# Reading a minibinder's interface with prefoldin subunit 1

The binder covers a mostly helical surface of prefoldin subunit 1 from Rhodosorus marinus, along with a neighboring loop and strands. The helical part mixes charged and polar side chains with nonpolar ones, while the strands offer aromatic rings and a backbone edge.

Target sequence: MSKLDKATVDQVMELGNRVNEIRRHLSQITMQLQNAERERAIARLSLNHLDQLPETTNTFKPVGKMFVLEDKEGLKQQLNESMKQSAEDSAAKASLRDQFVAKLKENEAQVEELTAQLQKQSDGSSSK

Starting minibinder, 94 residues: GSPLDGLRIIVEIKEVDGKYLVIVYLQEEDDDDEPDVDKGVEAKNKEELKRALRAAFKAAKEFREEGLKFYIKLDGRLYPIEDEDALEEFLKKL

Here is the predicted structure of the unmutated complex.
């Protein structure tokens, strides 16, 4: 039996595991970005609503299992700060996602190349 | 698509101690769960409630123009509100 190069086989296995890990990270980052956009949309809707109401309108937020009235201006400030922070965090995650996409493409190309090498080793053994 | 695809607009009315709490949120169209975190406004009587509901409909204009359907939720039921005429019909029944 012709012997496949063990170092190449081990490298293909390790790269395959890395590709799978990168795909899991990409799926997680994509979900986090979508959820963040949805949360910012909810905050925008809430701010639009508050802007249509008198300045004396009471607002509330949950504290544990209770609801505590909070002044309108305080809630608006919290929503705006949260949206700004969320947008900055999303920009950072989108940059990270792009880096993982590039790494994924690079590793997939390496897996394809090494797999072709193993196929040639197998074909060469059969032809003899 | 849009990150908002498959969402609907919910304006939920809760009655507490003779007052109303008006909660506005986005929800998956076939999801019946309430959100874990509620933020909203108090309406001390029916006049303030109607004002808060009209304000919510107006506030949701950009989302409705993107195609999201608008509902008022009262006593666990969803009432579709397609335009201002439907809104005023609902308000008359409060």
């Amino acid at each position: 039996m012709s012997k496949l190069d063990k170092a190449t086989v081990d490298q293909v296995m390790e790269l395959g595991n890395r590709v799978n890990e990168i795909r899991r990270h990409l799926s997680q980052i994509t979900m986090q970005l979508q959820n963040a956009e949805r949360e910012r949309a909810i905050a925008r809707l809430s701010l639009n609503h508050l802007d249509q109401l008198p300045e004396t309108t009471n607002t509330f937020k949950p504290v544990g299992k209770m609801f505590v009235l909070e002044d309108k201006e305080g809630l608006k400030q919290q929503l705006n700060e949260s949206m700004k922070q969320s947008a900055e965090d999303s920009a950072a995650k989108a940059s990270l996602r792009d880096q993982f996409v590039a790494k994924l493409k690079e590793n997939e190309a390496q897996v394809e190349e090494l797999t072709a090498q193993l196929q040639k080793q197998s074909d060469g053994s059969s032809s003899k | 698509g849009s990150p908002l695809d498959g969402l609907r607009i919910i304006v939920e009315i809760k009655e507490v101690d003779g007052k109303y709490l008006v909660i506005v949120y986005l929800q998956e169209e076939d999801d019946d769960d309430e959100p874990d975190v509620d933020k909203g406004v108090e309406a001390k009587n029916k006049e303030e409630l109607k004002r808060a509901l009209r304000a919510a409909f107006k506030a949701a204009k950009e989302f409705r123009e993107e195609g999201l359907k608008f509902y008022i939720k009262l006593d666990g039921r969803l009432y579709p509100i397609e335009d201002e005429d439907a809104l005023e019909e609902f308000l008359k029944k409060l």

Every structure and binding effect described here is predicted by computation, not measured. Each mutant is made from, and compared with, the best design so far, called the incumbent. All replacements are in the binder.

## 1. L7->Y/K39->R

L7, in the binder's first strand, rests against target R38, and loop residue K39 against target L75. What does L7->Y/K39->R do?

The pair is predicted to be tolerated, and the starting design remains the incumbent. Both contacts survive, while Y7 adds a hydrogen bond to target R38 and R39 a salt bridge to target E70. These bonds may only repay the cost of shedding water.

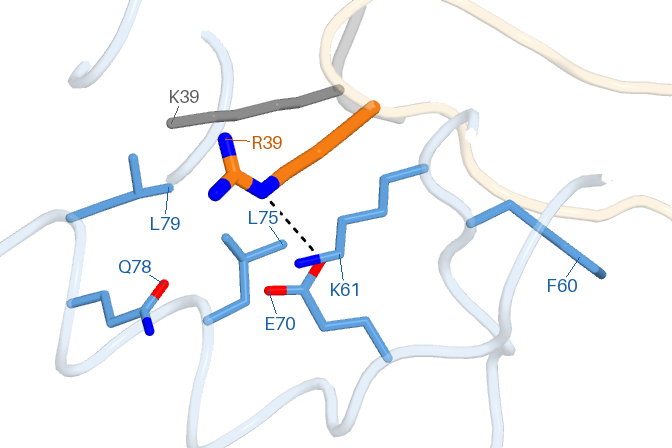
K39->R near target E70 and L75, with the old side chain gray, the new one orange and target residues blue. Throughout, dashed lines are the polar contacts of just the one model drawn; a bond that most other predictions lack is treated as absent in the text.

## 2. L26->I/A59->M

L26, in the second strand, lies against target A41, I42 and L45. A59, in the first helix, touches target N48 and H49, with a backbone hydrogen bond to N48. How does L26->I/A59->M fare?

It is predicted to be severely damaging. No reliable pose emerges, so new contacts cannot be described. Isoleucine's branching near the backbone or methionine's length could spoil a close fit, but their effects are not separated.

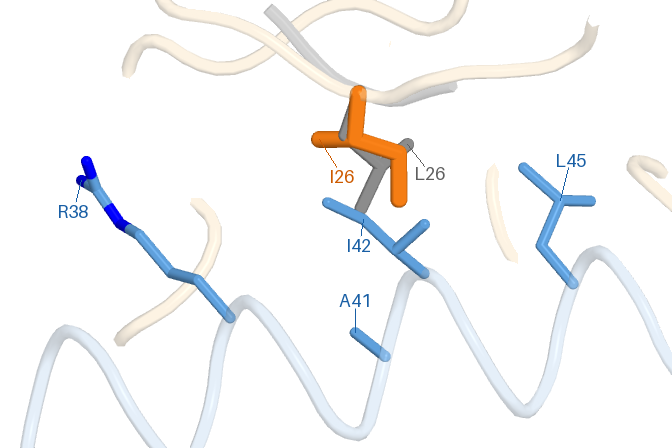
L26->I near target A41, I42 and L45, with the mutant overlaid on the earlier design's pose.

## 3. A55->L

Helix residue A55 sits against target Q52 and L53. What follows from enlarging it with A55->L?

The replacement is computed to be unfavorable. L55 meets the same partners and finds no others. The contacts do not explain the loss, though alanine may already fill the available space.

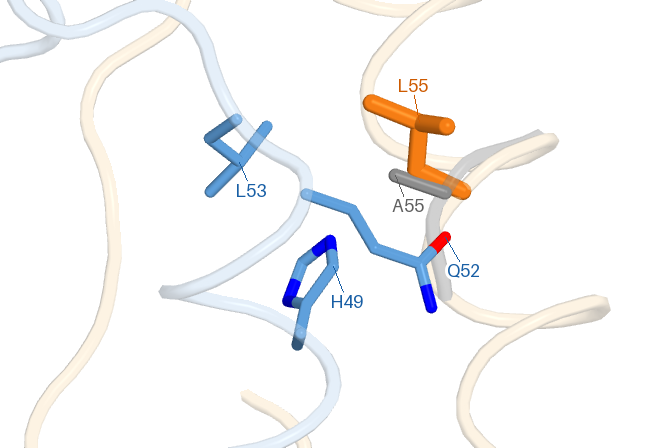
A55->L beside target H49, Q52 and L53.

## 4. F63->L

The ring of helix residue F63 covers target A41 and L45. What is the effect of F63->L?

It is predicted to be tolerated, without displacing the incumbent. L63 retains only target L45. Binder L26 loses that partner and E62 its hydrogen bond to target N48, while binder L4 gains target R38. A smaller nonpolar side chain apparently suffices here.

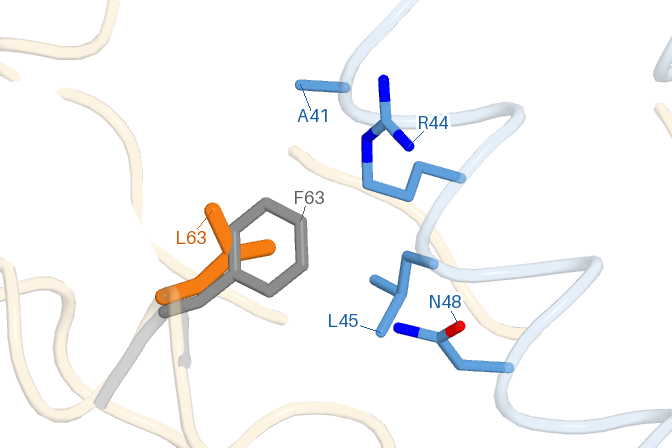
F63->L near target A41, R44, L45 and N48.

## 5. D38->N/K39->A

In the loop before the third strand, D38 only grazes target F60, K61 and P62, while K39 leans on target L75. How does D38->N/K39->A compare?

This mutant is predicted to be advantageous and becomes the incumbent. N38 settles against target L79, A39 makes only glancing contacts, and binder I23 reaches target F67. Removing the charges may let the loop sit more comfortably on a nonpolar patch, though neither replacement can be credited alone.

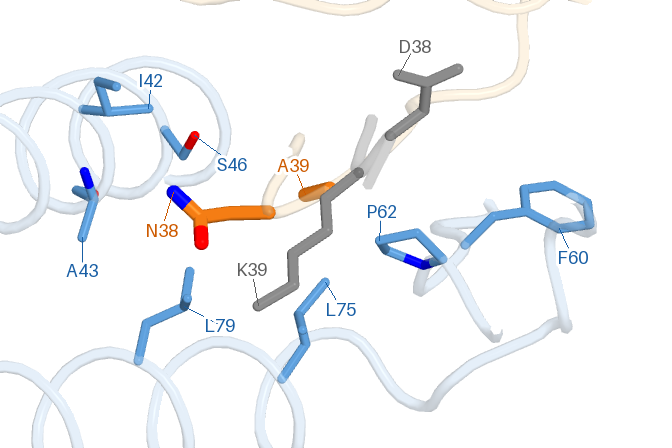
D38->N/K39->A near target F60, P62, L75 and L79, with the old binder overlaid on the new pose.

## 6. A52->M/A60->V

In the helix, A52 makes a backbone hydrogen bond to target H49, and A60 just brushes target L45. What comes of A52->M/A60->V?

The pair is computed to be strongly unfavorable. M52 keeps the bond and reaches target L53, and V60 presses on target L45. However, binder V41, R51 and E62 lose their respective contacts with target H49, P54 and N48. The added bulk may shift the helix.

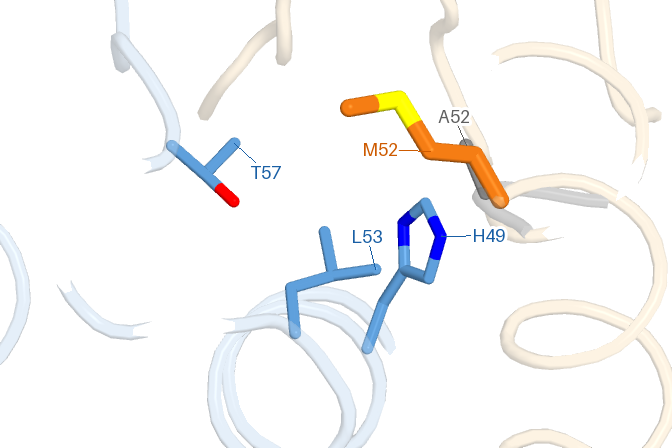
A52->M near target H49, L53 and T57.

## 7. E62->K/F63->L

The incumbent's E62 forms a salt bridge with target R44 and a hydrogen bond with target N48, while F63 covers target A41 and L45. What happens with E62->K/F63->L?

Despite the charge reversal, the mutant is predicted to be tolerated, and the incumbent stays. K62 has no stable partner, and L63 again holds only target L45. The glutamate's bonds appear dispensable, perhaps because water competes for them.

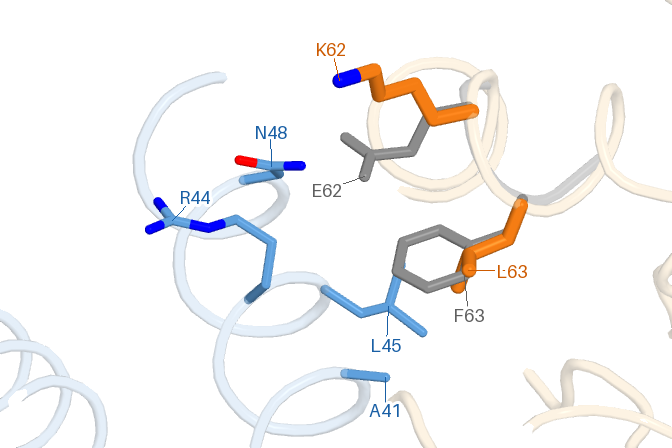
E62->K/F63->L near target A41, R44, L45 and N48.

## 8. A52->Q/F63->L

A52 bonds to target H49 through its backbone, and F63 rests on target A41 and L45. Where does A52->Q/F63->L stand?

It is computed to be neutral and is not kept. Q52 preserves the bond and reaches target L53, while L63 retains target L45. Position 52 can evidently hold a longer side chain, which casts suspicion on A60->V in mutant 6 without proving it responsible.

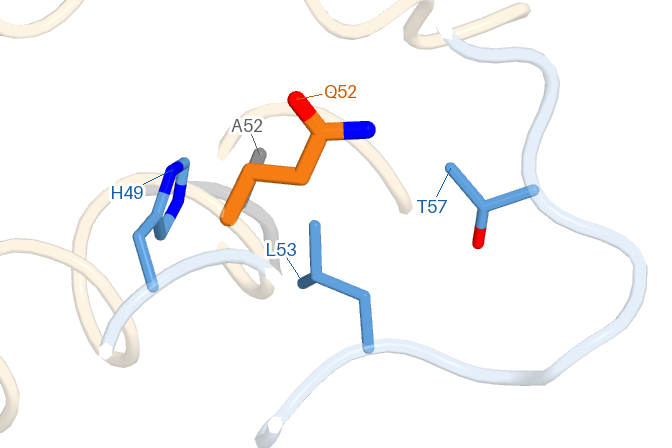
A52->Q near target H49, L53 and T57.

## 9. E62->W

E62 makes polar bonds to target R44 and N48. What does a large aromatic ring do there, in E62->W?

The replacement is predicted to be tolerated, with no gain. W62 forms no lasting target contact. As with lysine, losing the glutamate's bonds costs little, suggesting that this position is peripheral.

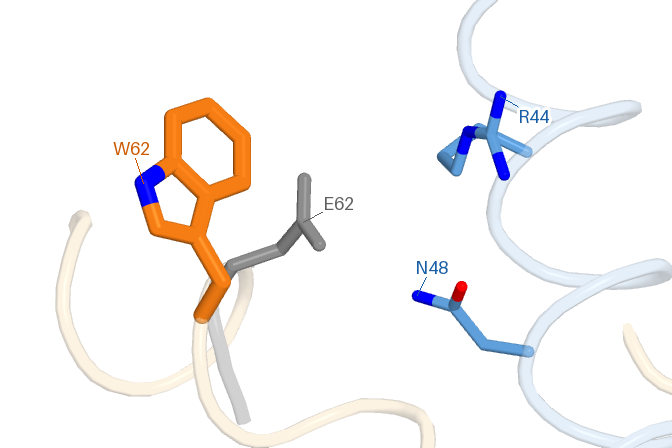
E62->W near target R44 and N48.

## 10. L7->V

Strand residue L7 lies against target R38. Does shortening it with L7->V matter?

The computed effect is neutral, so leucine stays. V7 hardly reaches target R38, and binder D5 loses its backbone hydrogen bond to that arginine. Binder L4 picks up target R38 and A41, which may compensate.

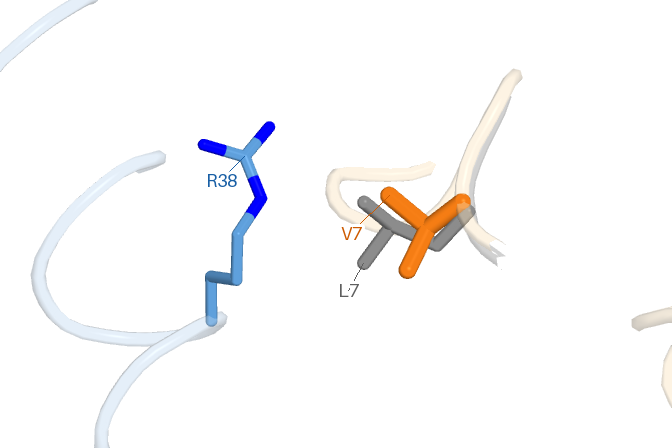
L7->V beside target R38.

## 11. D36->L

Loop residue D36 has no consistent partner on the target. What does D36->L bring?

It is computed to be favorable, and this mutant becomes the incumbent. L36 lies against target E39 and I42. Leucine probably buries nonpolar surface on I42 and the stalk of E39, and removing the aspartate may also relieve repulsion from that glutamate.

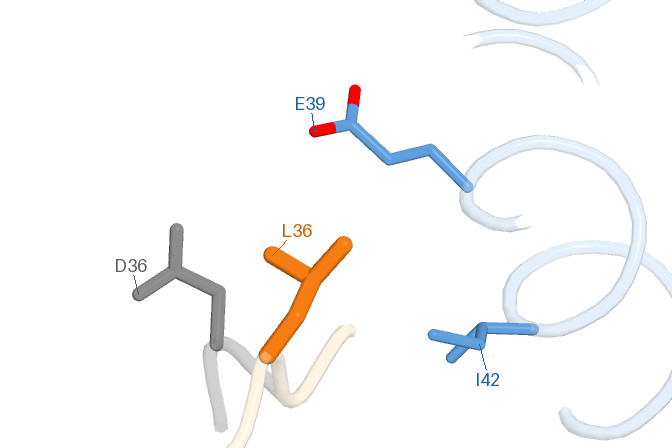
D36->L beside target E39 and I42.

## 12. G40->N

G40, in the third strand, pairs backbone to backbone with target F60. How does adding a side chain through G40->N turn out?

It is predicted to be damaging. N40 keeps the hydrogen bond and touches target F67, but binder L21 and I23 lose that ring, and binder N38 loses target A43. The polar amide seems to displace better nonpolar packing.

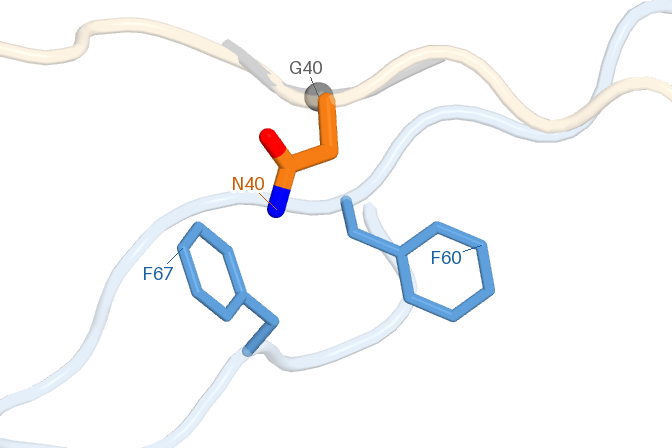
G40->N near target F60 and F67.

## 13. A55->Y/F63->A

A55 touches target Q52 and L53, and F63 touches target A41 and L45. What results from A55->Y/F63->A?

The combination is computed to be unfavorable. Y55 finds no additional partner, A63 loses steady contact, and binder R51 and E62 release target P54 and N48. Crowding at 55 would fit the earlier leucine result, but stripping the side chain at 63 could also contribute.

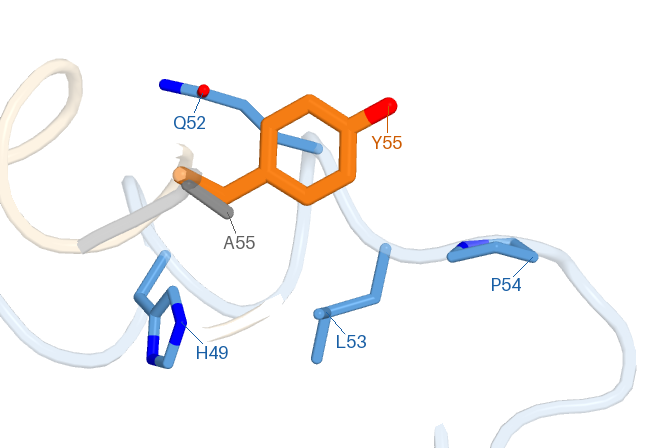
A55->Y near target H49, Q52, L53 and P54.

## 14. P3->Q/A52->N

P3, in the opening loop, touches target E37 and makes a backbone hydrogen bond to target R38. A52 makes one to target H49. How is P3->Q/A52->N received?

It is predicted to be tolerated, leaving the incumbent in place. Q3 keeps target E37 but loses the bond to R38. N52 adds a side-chain hydrogen bond to target H49 and touches target L53. Gains and losses may cancel, or all be minor.

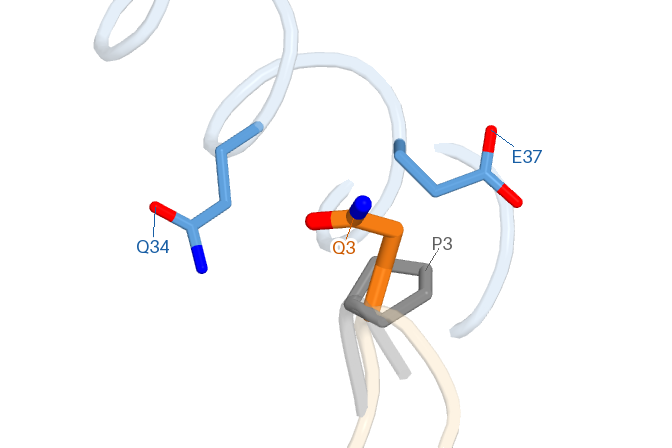
P3->Q near target Q34 and E37.

## 15. G40->A

G40 meets target F60 through a backbone hydrogen bond. What is the effect of adding a methyl group with G40->A?

The replacement is computed to be neutral, and glycine is retained. A40 keeps the bond and touches target F67 without dislodging other contacts. There appears to be room for a methyl, though not for asparagine.

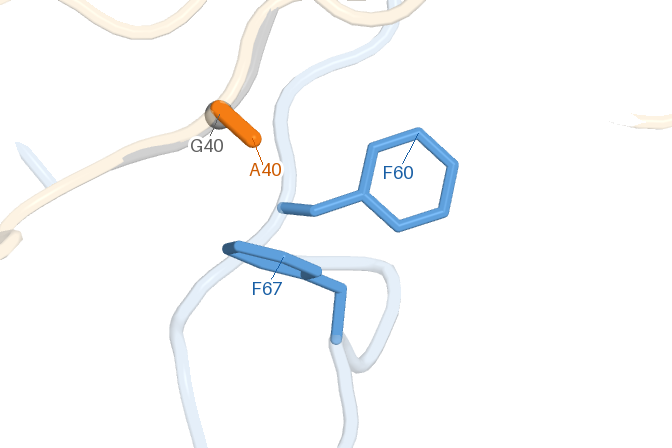
G40->A near target F60 and F67.

## 16. L36->K/G40->W

L36 rests on target E39 and I42, and G40 pairs with target F60. What does L36->K/G40->W yield?

The mutant is predicted to be damaging. K36 holds no steady contact, even with the acidic target E39. W40 keeps the pairing and reaches target P62 and F67, but binder I23 and V37 lose F67. Lost leucine packing and crowding at 40 are both plausible causes.

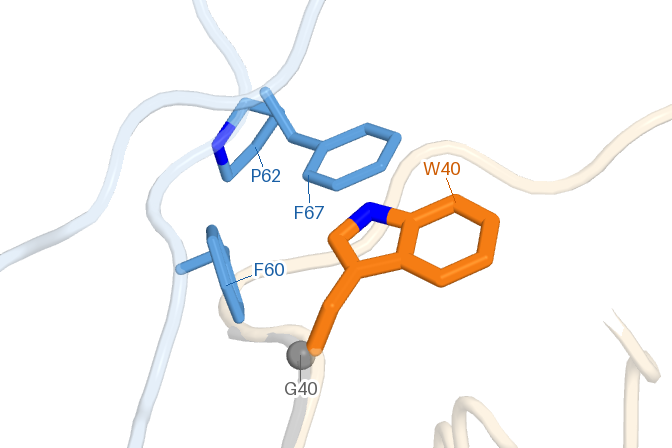
G40->W near target F60, P62 and F67.

## 17. G40->I/V41->Q

G40 bonds to the backbone of target F60, and its strand neighbor V41 touches target H49 and L53. How does G40->I/V41->Q perform?

It is computed to be unfavorable. Q41 keeps its partners, hydrogen-bonds to target H49 and reaches target L50 and T57. I40 stays paired and touches target F67, which binder I23 and V37 lose. This echoes the other large residues at 40, although burying glutamine may also cost something.

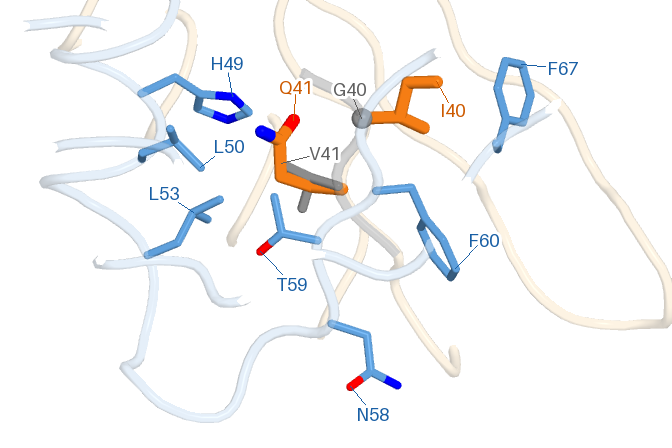
G40->I/V41->Q near target H49, L50, L53, F60 and F67.

## 18. V41->I

V41 nestles against target H49 and L53. What does the extra carbon of V41->I do?

It is predicted to be tolerated and is not carried forward. I41 keeps target L53 and trades H49 for T59, while binder N38 loses target A43. The similar branched, nonpolar shape probably serves about equally well.

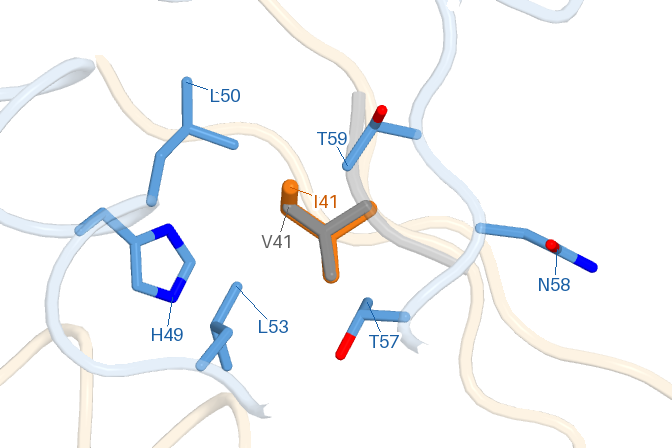
V41->I near target H49, L53 and T59.

## 19. V37->I

Loop residue V37 leans on target F67. Does V37->I make a difference?

The computed effect is neutral, so the incumbent stands. I37 meets the same ring and nothing new, suggesting that valine already supplies the useful contact.

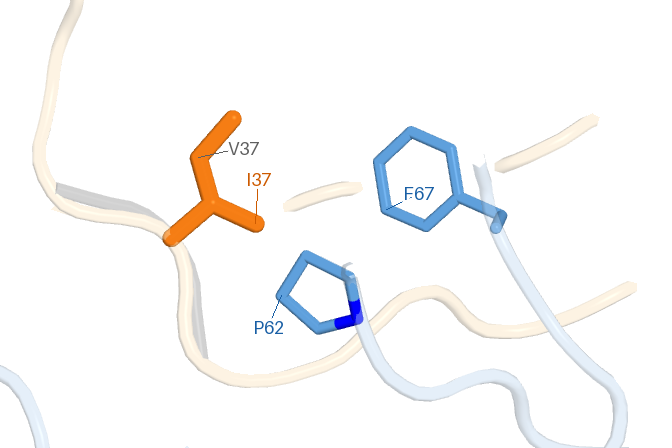
V37->I near target P62 and F67.

## What this target wants from a binder

The best design is mutant 11, carrying D36->L/D38->N/K39->A. It is predicted to bind far better than the starting design, with a confidently modelled interface.

Final sequence: GSPLDGLRIIVEIKEVDGKYLVIVYLQEEDDDDEPLVNAGVEAKNKEELKRALRAAFKAAKEFREEGLKFYIKLDGRLYPIEDEDALEEFLKKL

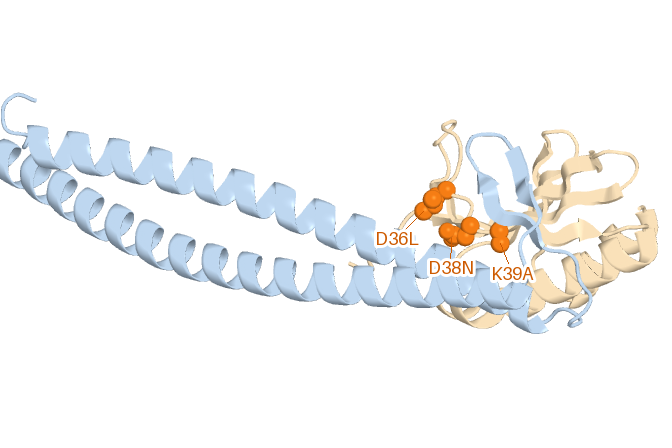
The final complex, with the target pale blue, the binder pale orange and side chains that differ from the start as orange spheres.

The predictions favor nonpolar packing around a short strand pairing. Binder G40 and E42 bond to the backbones of target F60 and N58, while binder L21, I23 and V37 gather on target F67. Binder V24, L26 and F63 cover the helical patch around target L45, and V41 meets target H49 and L53. Leucine also serves at 63, and isoleucine at 37 or 41.

The predicted gains come from removing charges in the binder's loop: leucine at 36, against target E39 and I42, and asparagine at 38 together with alanine at 39. Binder positions 3, 7, 52 and 62 accept some variety, and extra polar bonds bring no evident reward.

The predictions favor glycine or alanine at binder position 40 and alanine at 55, so bulk is best avoided at both. They also argue for retaining L26, A59 and A60, although these were changed only in paired replacements and their individual importance remains uncertain.